The target was an SDR family NAD(P)-dependent oxidoreductase from Lactobacillales.

Target sequence: MVKIGVVTGGTRGIGKRIVEQQLRHGNTIITTYGHNTKNAEEVTQDLRKYKGNFELRKVSVNDEKSQHELANFIRQKYGRIDFLVNNAGISISDFSLHLPLEEWERVLNINLTGTFMTVKFLVPLMLKSSNASIVNISSQVGLTGNHGQIAYSASKAGVNGITKSLAQELSRKNIRVNSVAPGFIETNMLGEMSDEELERKRSNVLLERFGKPEEIANVVDFLISERSSYVNSSIINVDGGRRF

Starting nanobody, numbered sequentially along the chain: QVQLVESGGGSVQAGGSLRLSCAASGTTSSLQVMGWFRQAPGKEREGVAALFTKSGKTYYADSVKGRFTVSLDNAKNTVYLQMNSLKPEDTALYYCAADEDANVRALDKEYFDYWGQGTQVTVSA

Predicted starting complex, target first:
């Protein structure tokens, strides 16, 4: 059965791999971007090659008018949502003592408030599905913290709080709510590190490698599917086993 | 809202040098990474060099290491690309790019939300 899904921030990274996988399944995907106007055309061409249908829409996830417009569009054209992946977010690296309040607020407004707003406006459409799933993309650092990422860590811990609370509220509505908490994910800059820097980062992972965005997308696919029917209110680390 | 404007392109003979500039305006304090991409005719846009604005850490494509240097003037919100020992293969349209997320792949175009219009660099044999 064709599913109708929403993936926020699906034009790059983990979000794009989730979108691509669902389109390969033949699903319909509505995905969003914030400011990526030049890449929107290229992403559209990239995604056109897959079997499934997609909508690419500019949405500020922490803006009420933007969310209302998205919800209205989906209601009018599709009538329901079968899964929601809250993936949009940003990270800022700065020591806590140097982090301006404005930058702290920006991270929280996008990562945390944006997740809440997306849920608020889209869950009513998920109630129309016979079996729906919400997957929040949090982070390992929301569980452990990380040096130089106080706002990002706080926001991702807060996202896990949303997962727990929402799962309780929606348990009798046939909507499961889970988080995926990624660890170190492969970047193209790893080859620029010294062998010692690279080995140190890998040694903090039990599998002794970084993950790929596709490996996160695979867990998201599991959580969207009926194969995870008894997985609810869970925060699932996908981090290769981070030592600390 | 961020706007990026490139300048400094032109024609040069092989072995020569050029310096590209990219002036950023708007809410520039939110930018976590700035960099340079290029597109030769018939090729995909590729990463050339990038700089993380907080740490100052820089990244370079293998094809330009040792020849190109990226730098940032925080007071002017301007990123530069110093291109030395230019080769005909460096002929391309050069784009400035930036992003508000520090968790990016620095030379990967899909991780950059803000783009300039580009400036042409032509290197003749």
């Amino acid at each position: 059965m064709v599913k109708i899904g929403v993936v926020t921030g699906g034009t790059r990274g983990i979000g794009k791999r989730i979108v691509e996988q669902q389109l390969r399944h033949g699903n319909t995907i509505i995905t969003t971007y914030g400011h990526n106007t030049k890449n929107a055309e290229e992403v559209t061409q990239d995604l056109r090659k897959y079997k499934g249908n997609f909508e690419l829409r500019k949405v500020s996830v922490n803006d009420e008018k933007s969310q209302h417009e998205l919800a209205n569009f989906i209601r009018q054209k599709y009538g329901r949502i079968d899964f929601l992946v809250n993936n949009a977010g940003i990270s800022i690296s700065d020591f806590s003592l140097h982090l301006p309040l404005e930058e702290w607020e920006r991270v929280l407004n996008i990562n945390l408030t944006g997740t809440f707003m997306t849920v608020k406006f889209l869950v009513p459409l998920m109630l129309k599905s016979s079996n729906a799933s919400i997957v929040n993309i949090s982070s390992q650092v929301g569980l452990t913290g990380n040096h130089g990422q106080i706002a990002y860590s706080a926001s991702k811990a807060g996202v896990n709080g949303i997962t727990k609370s929402l799962a309780q509220e929606l348990s009798r509505k046939n909507i499961r709510v889970n988080s995926v908490a990624p660890g170190f994910i492969e970047t193209n800059m790893l080859g620029e590190m010294s062998d010692e820097e690279l080995e140190r980062k890998r040694s903090n992972v039990l599998l002794e490698r970084f993950g790929k965005p596709e490996e996160i997308a695979n867990v998201v696919d599991f959580l969207i599917s009926e194969r995870s029917s008894y997985v609810n209110s869970s925060i699932i680390n996908v981090d290769g086993g981070r030592r600390f | 809202q961020v706007q990026l404007v490139e300048s400094g392109g032109g024609s040069v003979q092989a072995g020569g040098s050029l310096r590209l500039s990219c002036a950023a305006s708007g809410t520039t304090s939110s930018l976590q990474v700035m960099g340079w991409f290029r597109q030769a005719p018939g090729k995909e846009r590729e990463g050339v060099a990038a700089l993380f604005t907080k740490s100052g850490k820089t990244y370079y494509a293998d094809s330009v290491k040792g020849r190109f240097t990226v730098s940032l003037d925080n007071a002017k919100n301007t990123v530069y690309l110093q291109m030395n020992s230019l080769k005909p293969e460096d002929t391309a349209l050069y784009y400035c790019a930036a992003d508000e997320d520090a968790n990016v792949r620095a030379l990967d175009k899909e991780y950059f939300d803000y783009w300039g219009q580009g400036t042409q660099v032509t290197v003749s044999a």

All structures and binding outcomes here were computed, and none was measured in an assay.

Trial 1 made the swap D108M in the binder's CDR3, and the design was predicted to bind far worse than the start. Neither aspartate nor methionine held a steady contact with the target. Nearby, binder E110 lost its hydrogen bond to the backbone of target G13 and its salt bridge to target R17, while binder W115 gained a hydrogen bond to target N36. The swap may have disturbed the loop indirectly, but contacts at position 108 did not explain the drop. The starting design remained the running best.

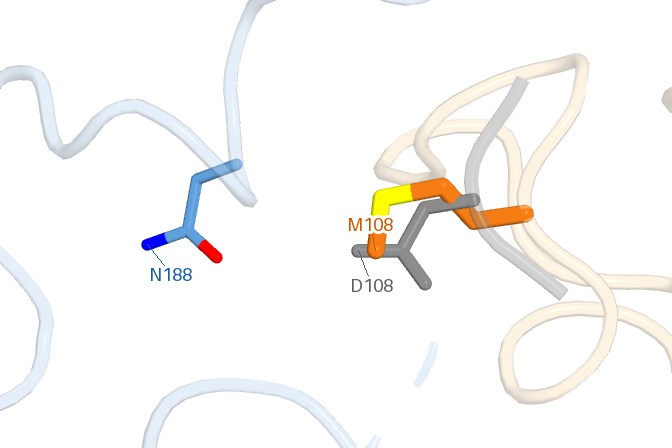
D108M beside target N188, with the old side chain in gray, the new one in orange and the target in blue. Here and below, any dashes link polar atoms that lie close in one sampled model; the text follows the consensus of the predictions, so the two can differ.

Trial 2 combined E100F, Y111N, D113E and Y114P, all in CDR3. Predicted binding was far worse, and the binder could not be placed reliably on the target. Before the swaps, binder E100 and D113 had formed salt bridges with target R106 and R12, respectively, and binder Y111 and Y114 had rested against target G13 and H35. Removing a charge and two rings while adding a proline may have been too much for the loop, though no single swap could be blamed.

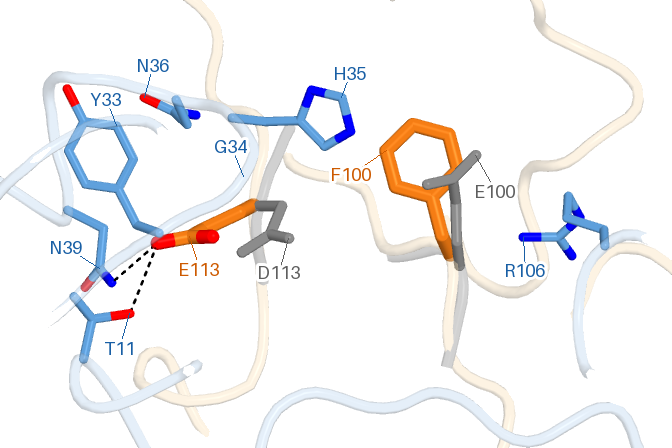
D113E and E100F, with target residues including H35, N36, N39 and R106.

In trial 3, the CDR3 swap A102D was predicted to bind better. The alanine had touched target I92 and shared a backbone hydrogen bond with target S91. Aspartate kept these contacts and added hydrogen bonds to the side chains of target S91 and S93 and to the backbone of S93. A carboxylate accepts hydrogen bonds from both hydroxyls and backbone amides, which probably suited this serine-bearing loop. Although binder D101 lost its salt bridge to target R12, A102D was carried forward in the new running best.

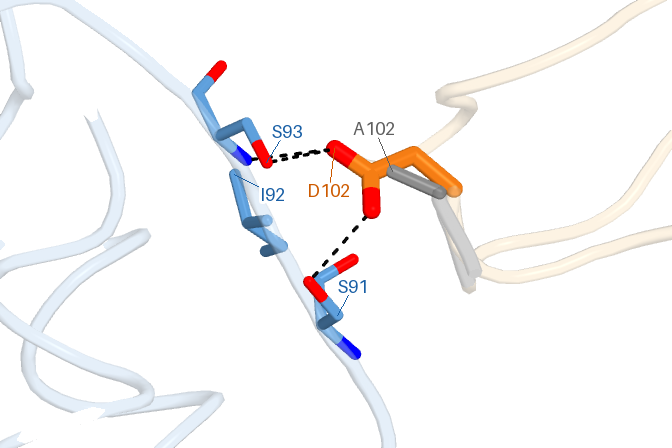
A102D beside target S91, I92 and S93.

Trial 4 tested Y111F in CDR3, and predicted binding was about the same. Like tyrosine, phenylalanine lay against target R12 and G13 and hydrogen-bonded to R12 through its backbone. Binder D101 also regained its salt bridge to that arginine. The tyrosine hydroxyl seemed dispensable in this design, and the swap was not kept.

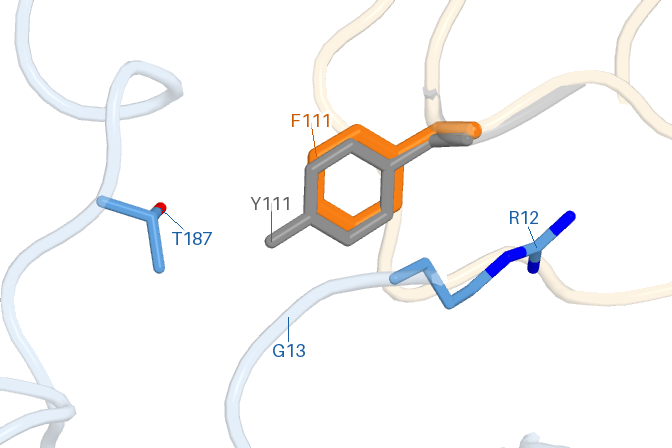
Y111F with target R12, G13 and T187.

Trial 5 introduced E110Y in CDR3, which left predicted binding essentially unchanged. The glutamate had touched target R12, hydrogen-bonded to the backbone of G13 and paired with K16. Tyrosine instead lay along a target helix, against N39, E42 and V43, and hydrogen-bonded to D46. Elsewhere, binder D101 recovered its salt bridge, while binder Q1 and S30 lost contacts. One set of interactions had apparently been traded for another of similar worth, and the running best stood.

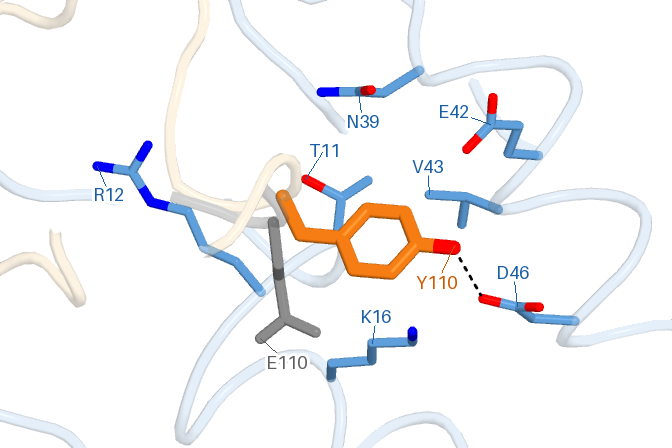
E110Y among target residues including R12, K16, N39, V43 and D46.

Trial 6 brought together S29Y in CDR1, S55R in CDR2, and D101S and E110Y in CDR3. The design was predicted to bind better. Binder S29 had only grazed target E103, whereas tyrosine packed against target E102. Binder S55 had lacked a steady partner, but arginine formed a salt bridge with target E197, and the residue also packed against and hydrogen-bonded to target E192. A positive side chain was a plausible match for that acidic patch.

At binder position 101, serine preserved the aspartate's contact with target I90 and its hydrogen bond to the backbone of target S91. Binder Y110 again reached the helix bearing target D46. Since E110Y alone had made little difference, the gain probably involved the other swaps, but their shares could not be separated. All four joined A102D in the running best.

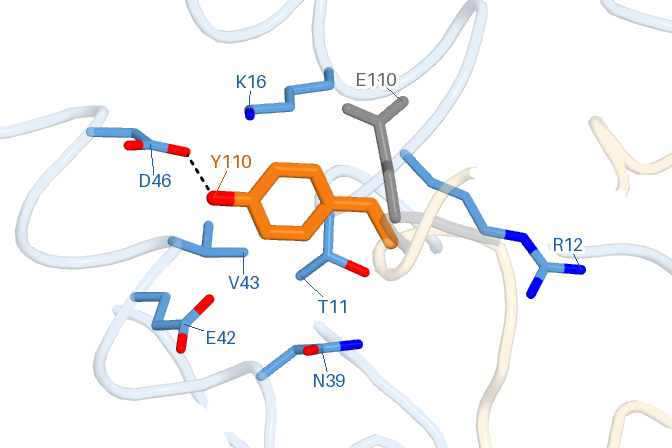
E110Y with target residues including K16, N39, E42, V43 and D46.

Trial 7 applied Y29P in CDR1, K54R in CDR2, and D102E and Y111M in CDR3, and predicted binding became far worse. Binder P29 touched target R106 in place of E102. Binder R54 kept the salt bridge to target D94 but lacked the lysine's links to target E103 and E192. Binder E102 still hydrogen-bonded to the target's serine loop, though no longer to the S91 side chain, and binder M111 lacked the tyrosine's hydrogen bond to target T187. Any of these losses could have contributed, and the set was discarded.

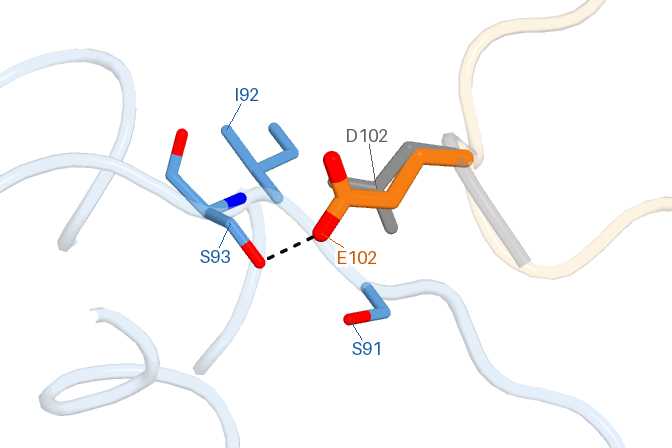
D102E next to target S91, I92 and S93.

Trial 8 made the single CDR3 swap Y111V, which was predicted to bind far worse. The backbone hydrogen bond to target R12 survived, but the packing against that arginine and the hydrogen bond to target T187 were gone. Because phenylalanine had been tolerated in an earlier design, the missing ring was the likelier cause. An aromatic ring offers a broad surface to an arginine, which a short, branched valine cannot match.

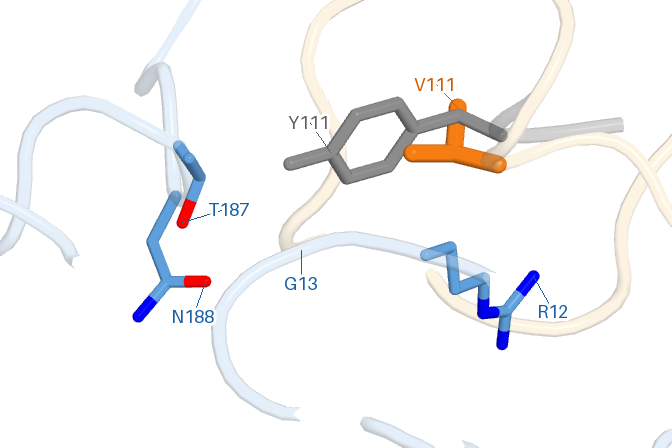
Y111V with target R12, G13, T187 and N188.

Trial 9 combined Y29S in CDR1, Y59W in CDR2, and E100D and Y111F in CDR3. This design was predicted to bind worse and was set aside. Binder S29 hydrogen-bonded to target E102 where tyrosine had packed, binder W59 kept the hydrogen bond to the backbone of target G191, and binder D100 kept the salt bridge to target R106. Binder F111 touched target T187 but could not hydrogen-bond to it, and binder D102 came close to the like charge of target E192. Those last two changes were possible costs, but the contacts singled out no swap.

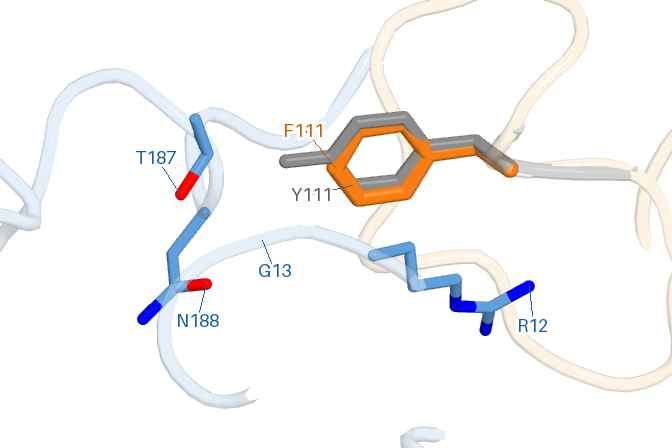
Y111F beside target R12, G13, T187 and N188.

With S101R in CDR3, trial 10 gave far worse predicted binding. Arginine still touched target I90, but it hydrogen-bonded to the backbone of target G89 where serine had bonded to S91. It also pressed against target R12, bringing two positive charges together. Bulk and repulsion probably both counted against it, and the serine stayed.

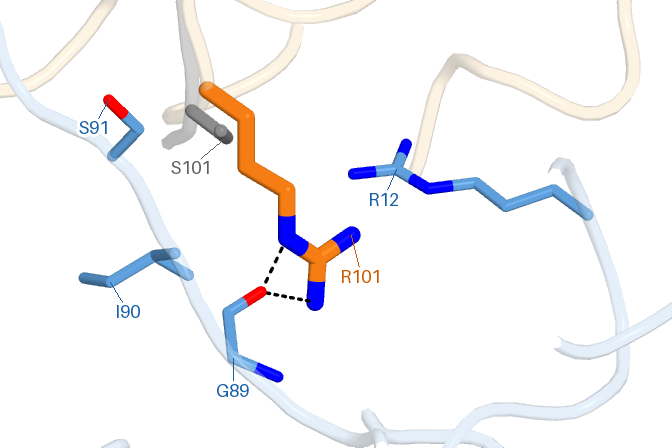
S101R among target R12, G89, I90 and S91.

In trial 11, the CDR3 swap D102T was predicted to bind worse. Threonine maintained hydrogen bonds with target S91 and touched target E192, but the aspartate's bonds to target S93 disappeared. Binder K54 also lost its salt bridges to target D94 and E103. A hydroxyl seemed to replace only part of what the carboxylate had supplied.

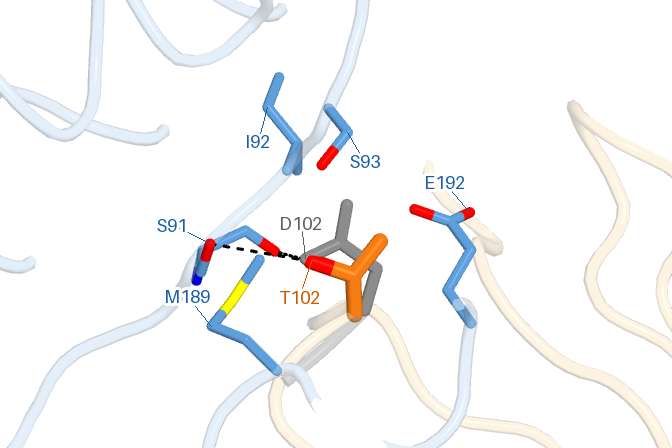
D102T with target S91, I92, S93, M189 and E192.

Trial 12 returned the same position to its starting residue with D102A, and predicted binding was far worse. Of the aspartate's contacts, only the backbone hydrogen bond with target S91 remained, and binder K54 again lost its salt bridges. Together with trials 3 and 11, this suggested that side-chain hydrogen bonding mattered here: aspartate engaged both target serines, threonine engaged only S91, and alanine's methyl group could bond to neither.

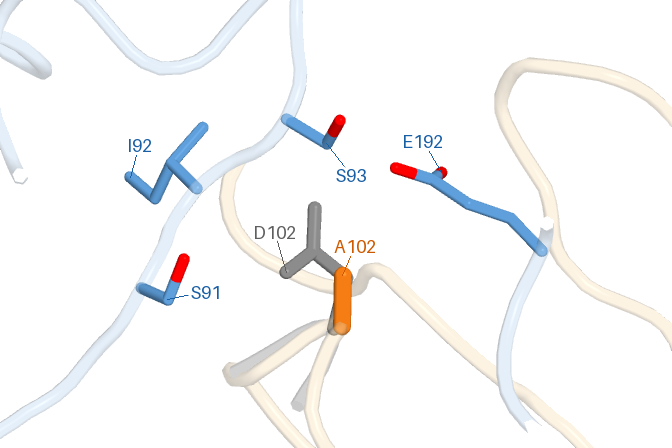
D102A with target S91, I92, S93 and E192.

Trial 13 tried S101T in CDR3, and the design was predicted to bind far worse. Threonine made the same contacts as serine, with target I90 and the backbone of target S91, although binder K54 lost its hold on target D94. The local contacts did not explain so large a drop. One possibility, consistent with the arginine result, was that the site had little room for a branch near the backbone or for a long side chain.

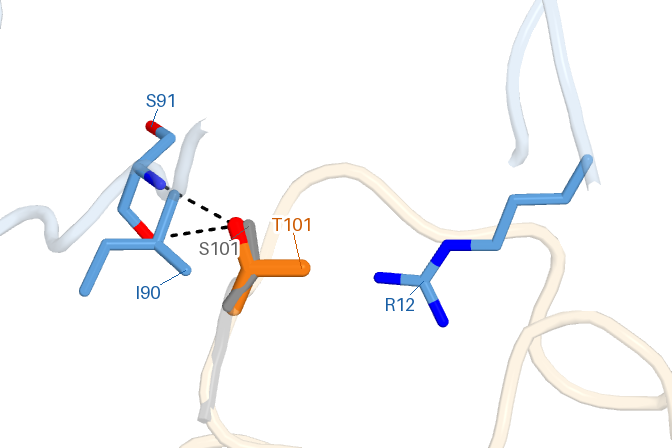
S101T beside target R12, I90 and S91.

Trial 14 placed a proline in CDR3 with V104P, which made predicted binding far worse. Valine had only brushed target R12, T187, N188 and G191, while proline packed against T187. Contacts shifted farther away too: binder F52 left target E192, binder Y59 and K65 engaged it, and binder K54 lost its salt bridge to target E103. Proline restricts the backbone, so it may have altered how the whole binder sat.

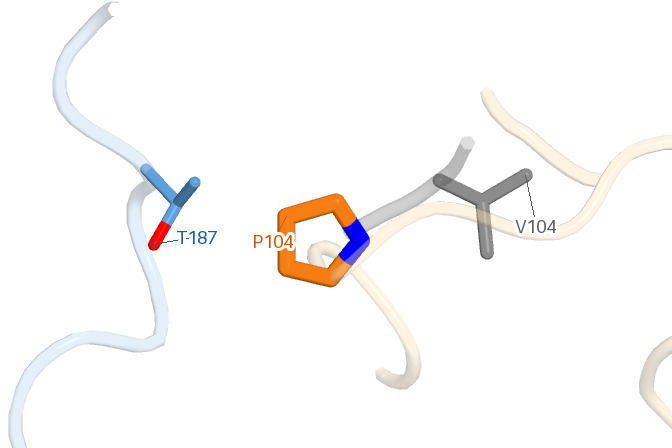
V104P near target T187, with the old binder superimposed on the new pose.

Trial 15 made the CDR1 swap Y29L, with no appreciable change in predicted binding. The tyrosine's packing against target E102 was lost, and leucine made only glancing contact with target R106. The ring at this position therefore seemed to contribute little, although the running best retained it.

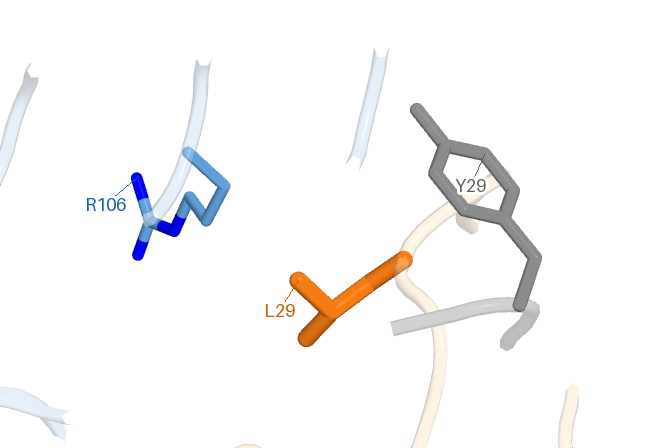
Y29L near target R106, with the old binder overlaid on the new pose.

In trial 16, N103I in CDR3 was predicted to bind far worse. Asparagine had packed against target N188, but the isoleucine design had no dependable pose from which to read contacts. A branched hydrophobic side chain may have suited neither that polar neighbor nor the shape of the binder's loop.

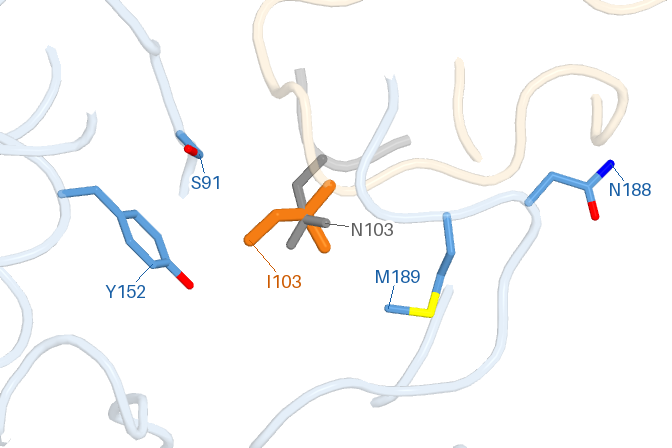
N103I with target S91, Y152, N188 and M189.

Trial 17 combined D99Y, S101L, D102Q and R105Q in CDR3. Predicted binding was far worse, and no trustworthy arrangement of the complex emerged. Binder D99 had formed a salt bridge with target R12, binder S101 and D102 had held the target loop from I90 to S93, and binder R105 had touched target T187. Earlier single swaps made positions 101 and 102 plausible suspects, but this trial could not divide the blame.

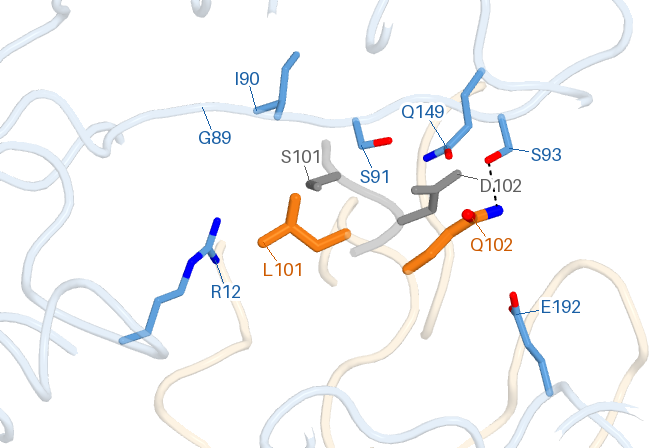
D102Q and S101L, with target residues including R12, I90, S91 and S93.

The best design overall came from trial 6. It carried S29Y, S55R, D101S, A102D and E110Y, had a confidently modelled interface, and was predicted to bind far better than the start.

Final sequence: QVQLVESGGGSVQAGGSLRLSCAASGTTYSLQVMGWFRQAPGKEREGVAALFTKRGKTYYADSVKGRFTVSLDNAKNTVYLQMNSLKPEDTALYYCAADESDNVRALDKYYFDYWGQGTQVTVSA

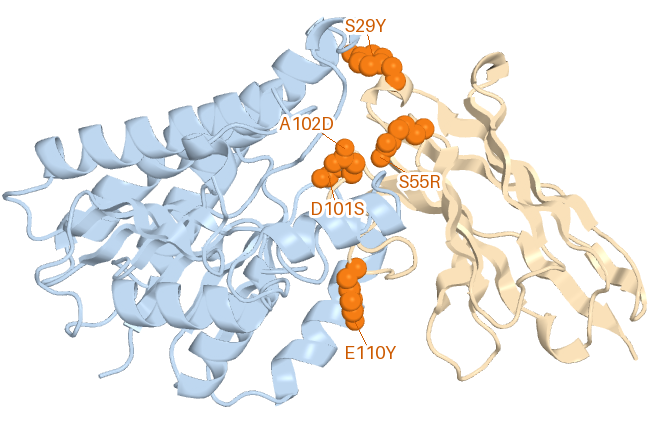
The whole final complex, with the target in pale blue, the binder in pale orange and the side chains that differ from the start as orange spheres.

Against this target, the predictions favored a binder whose CDR3 fitted closely around target R12 and the target loop from I90 to S93. The clearest preferences in the binder were aspartate at 102 to hydrogen-bond with both target serines, a small serine at 101, and an aromatic ring at 111 to lie against target R12. Binder N103, V104 and D108 were also best left alone, on the evidence of one swap each. Acidic binder residues at 99 and 113 paired with target R12, and one at 100 paired with target R106, though none was tested singly.

In CDR2, the favored design set binder K54 and R55 against acidic target residues, the first against D94 and E103 and the second against E192 and E197, but their separate contributions remained unknown. Binder positions 29 and 110 were more permissive, accepting tyrosine or leucine and glutamate or tyrosine, respectively. The predictions argued against arginine or threonine at binder position 101, alanine or threonine at 102, isoleucine at 103, proline at 104, methionine at 108 and valine at 111, and against assuming that a CDR3 residue with little target contact was free to change.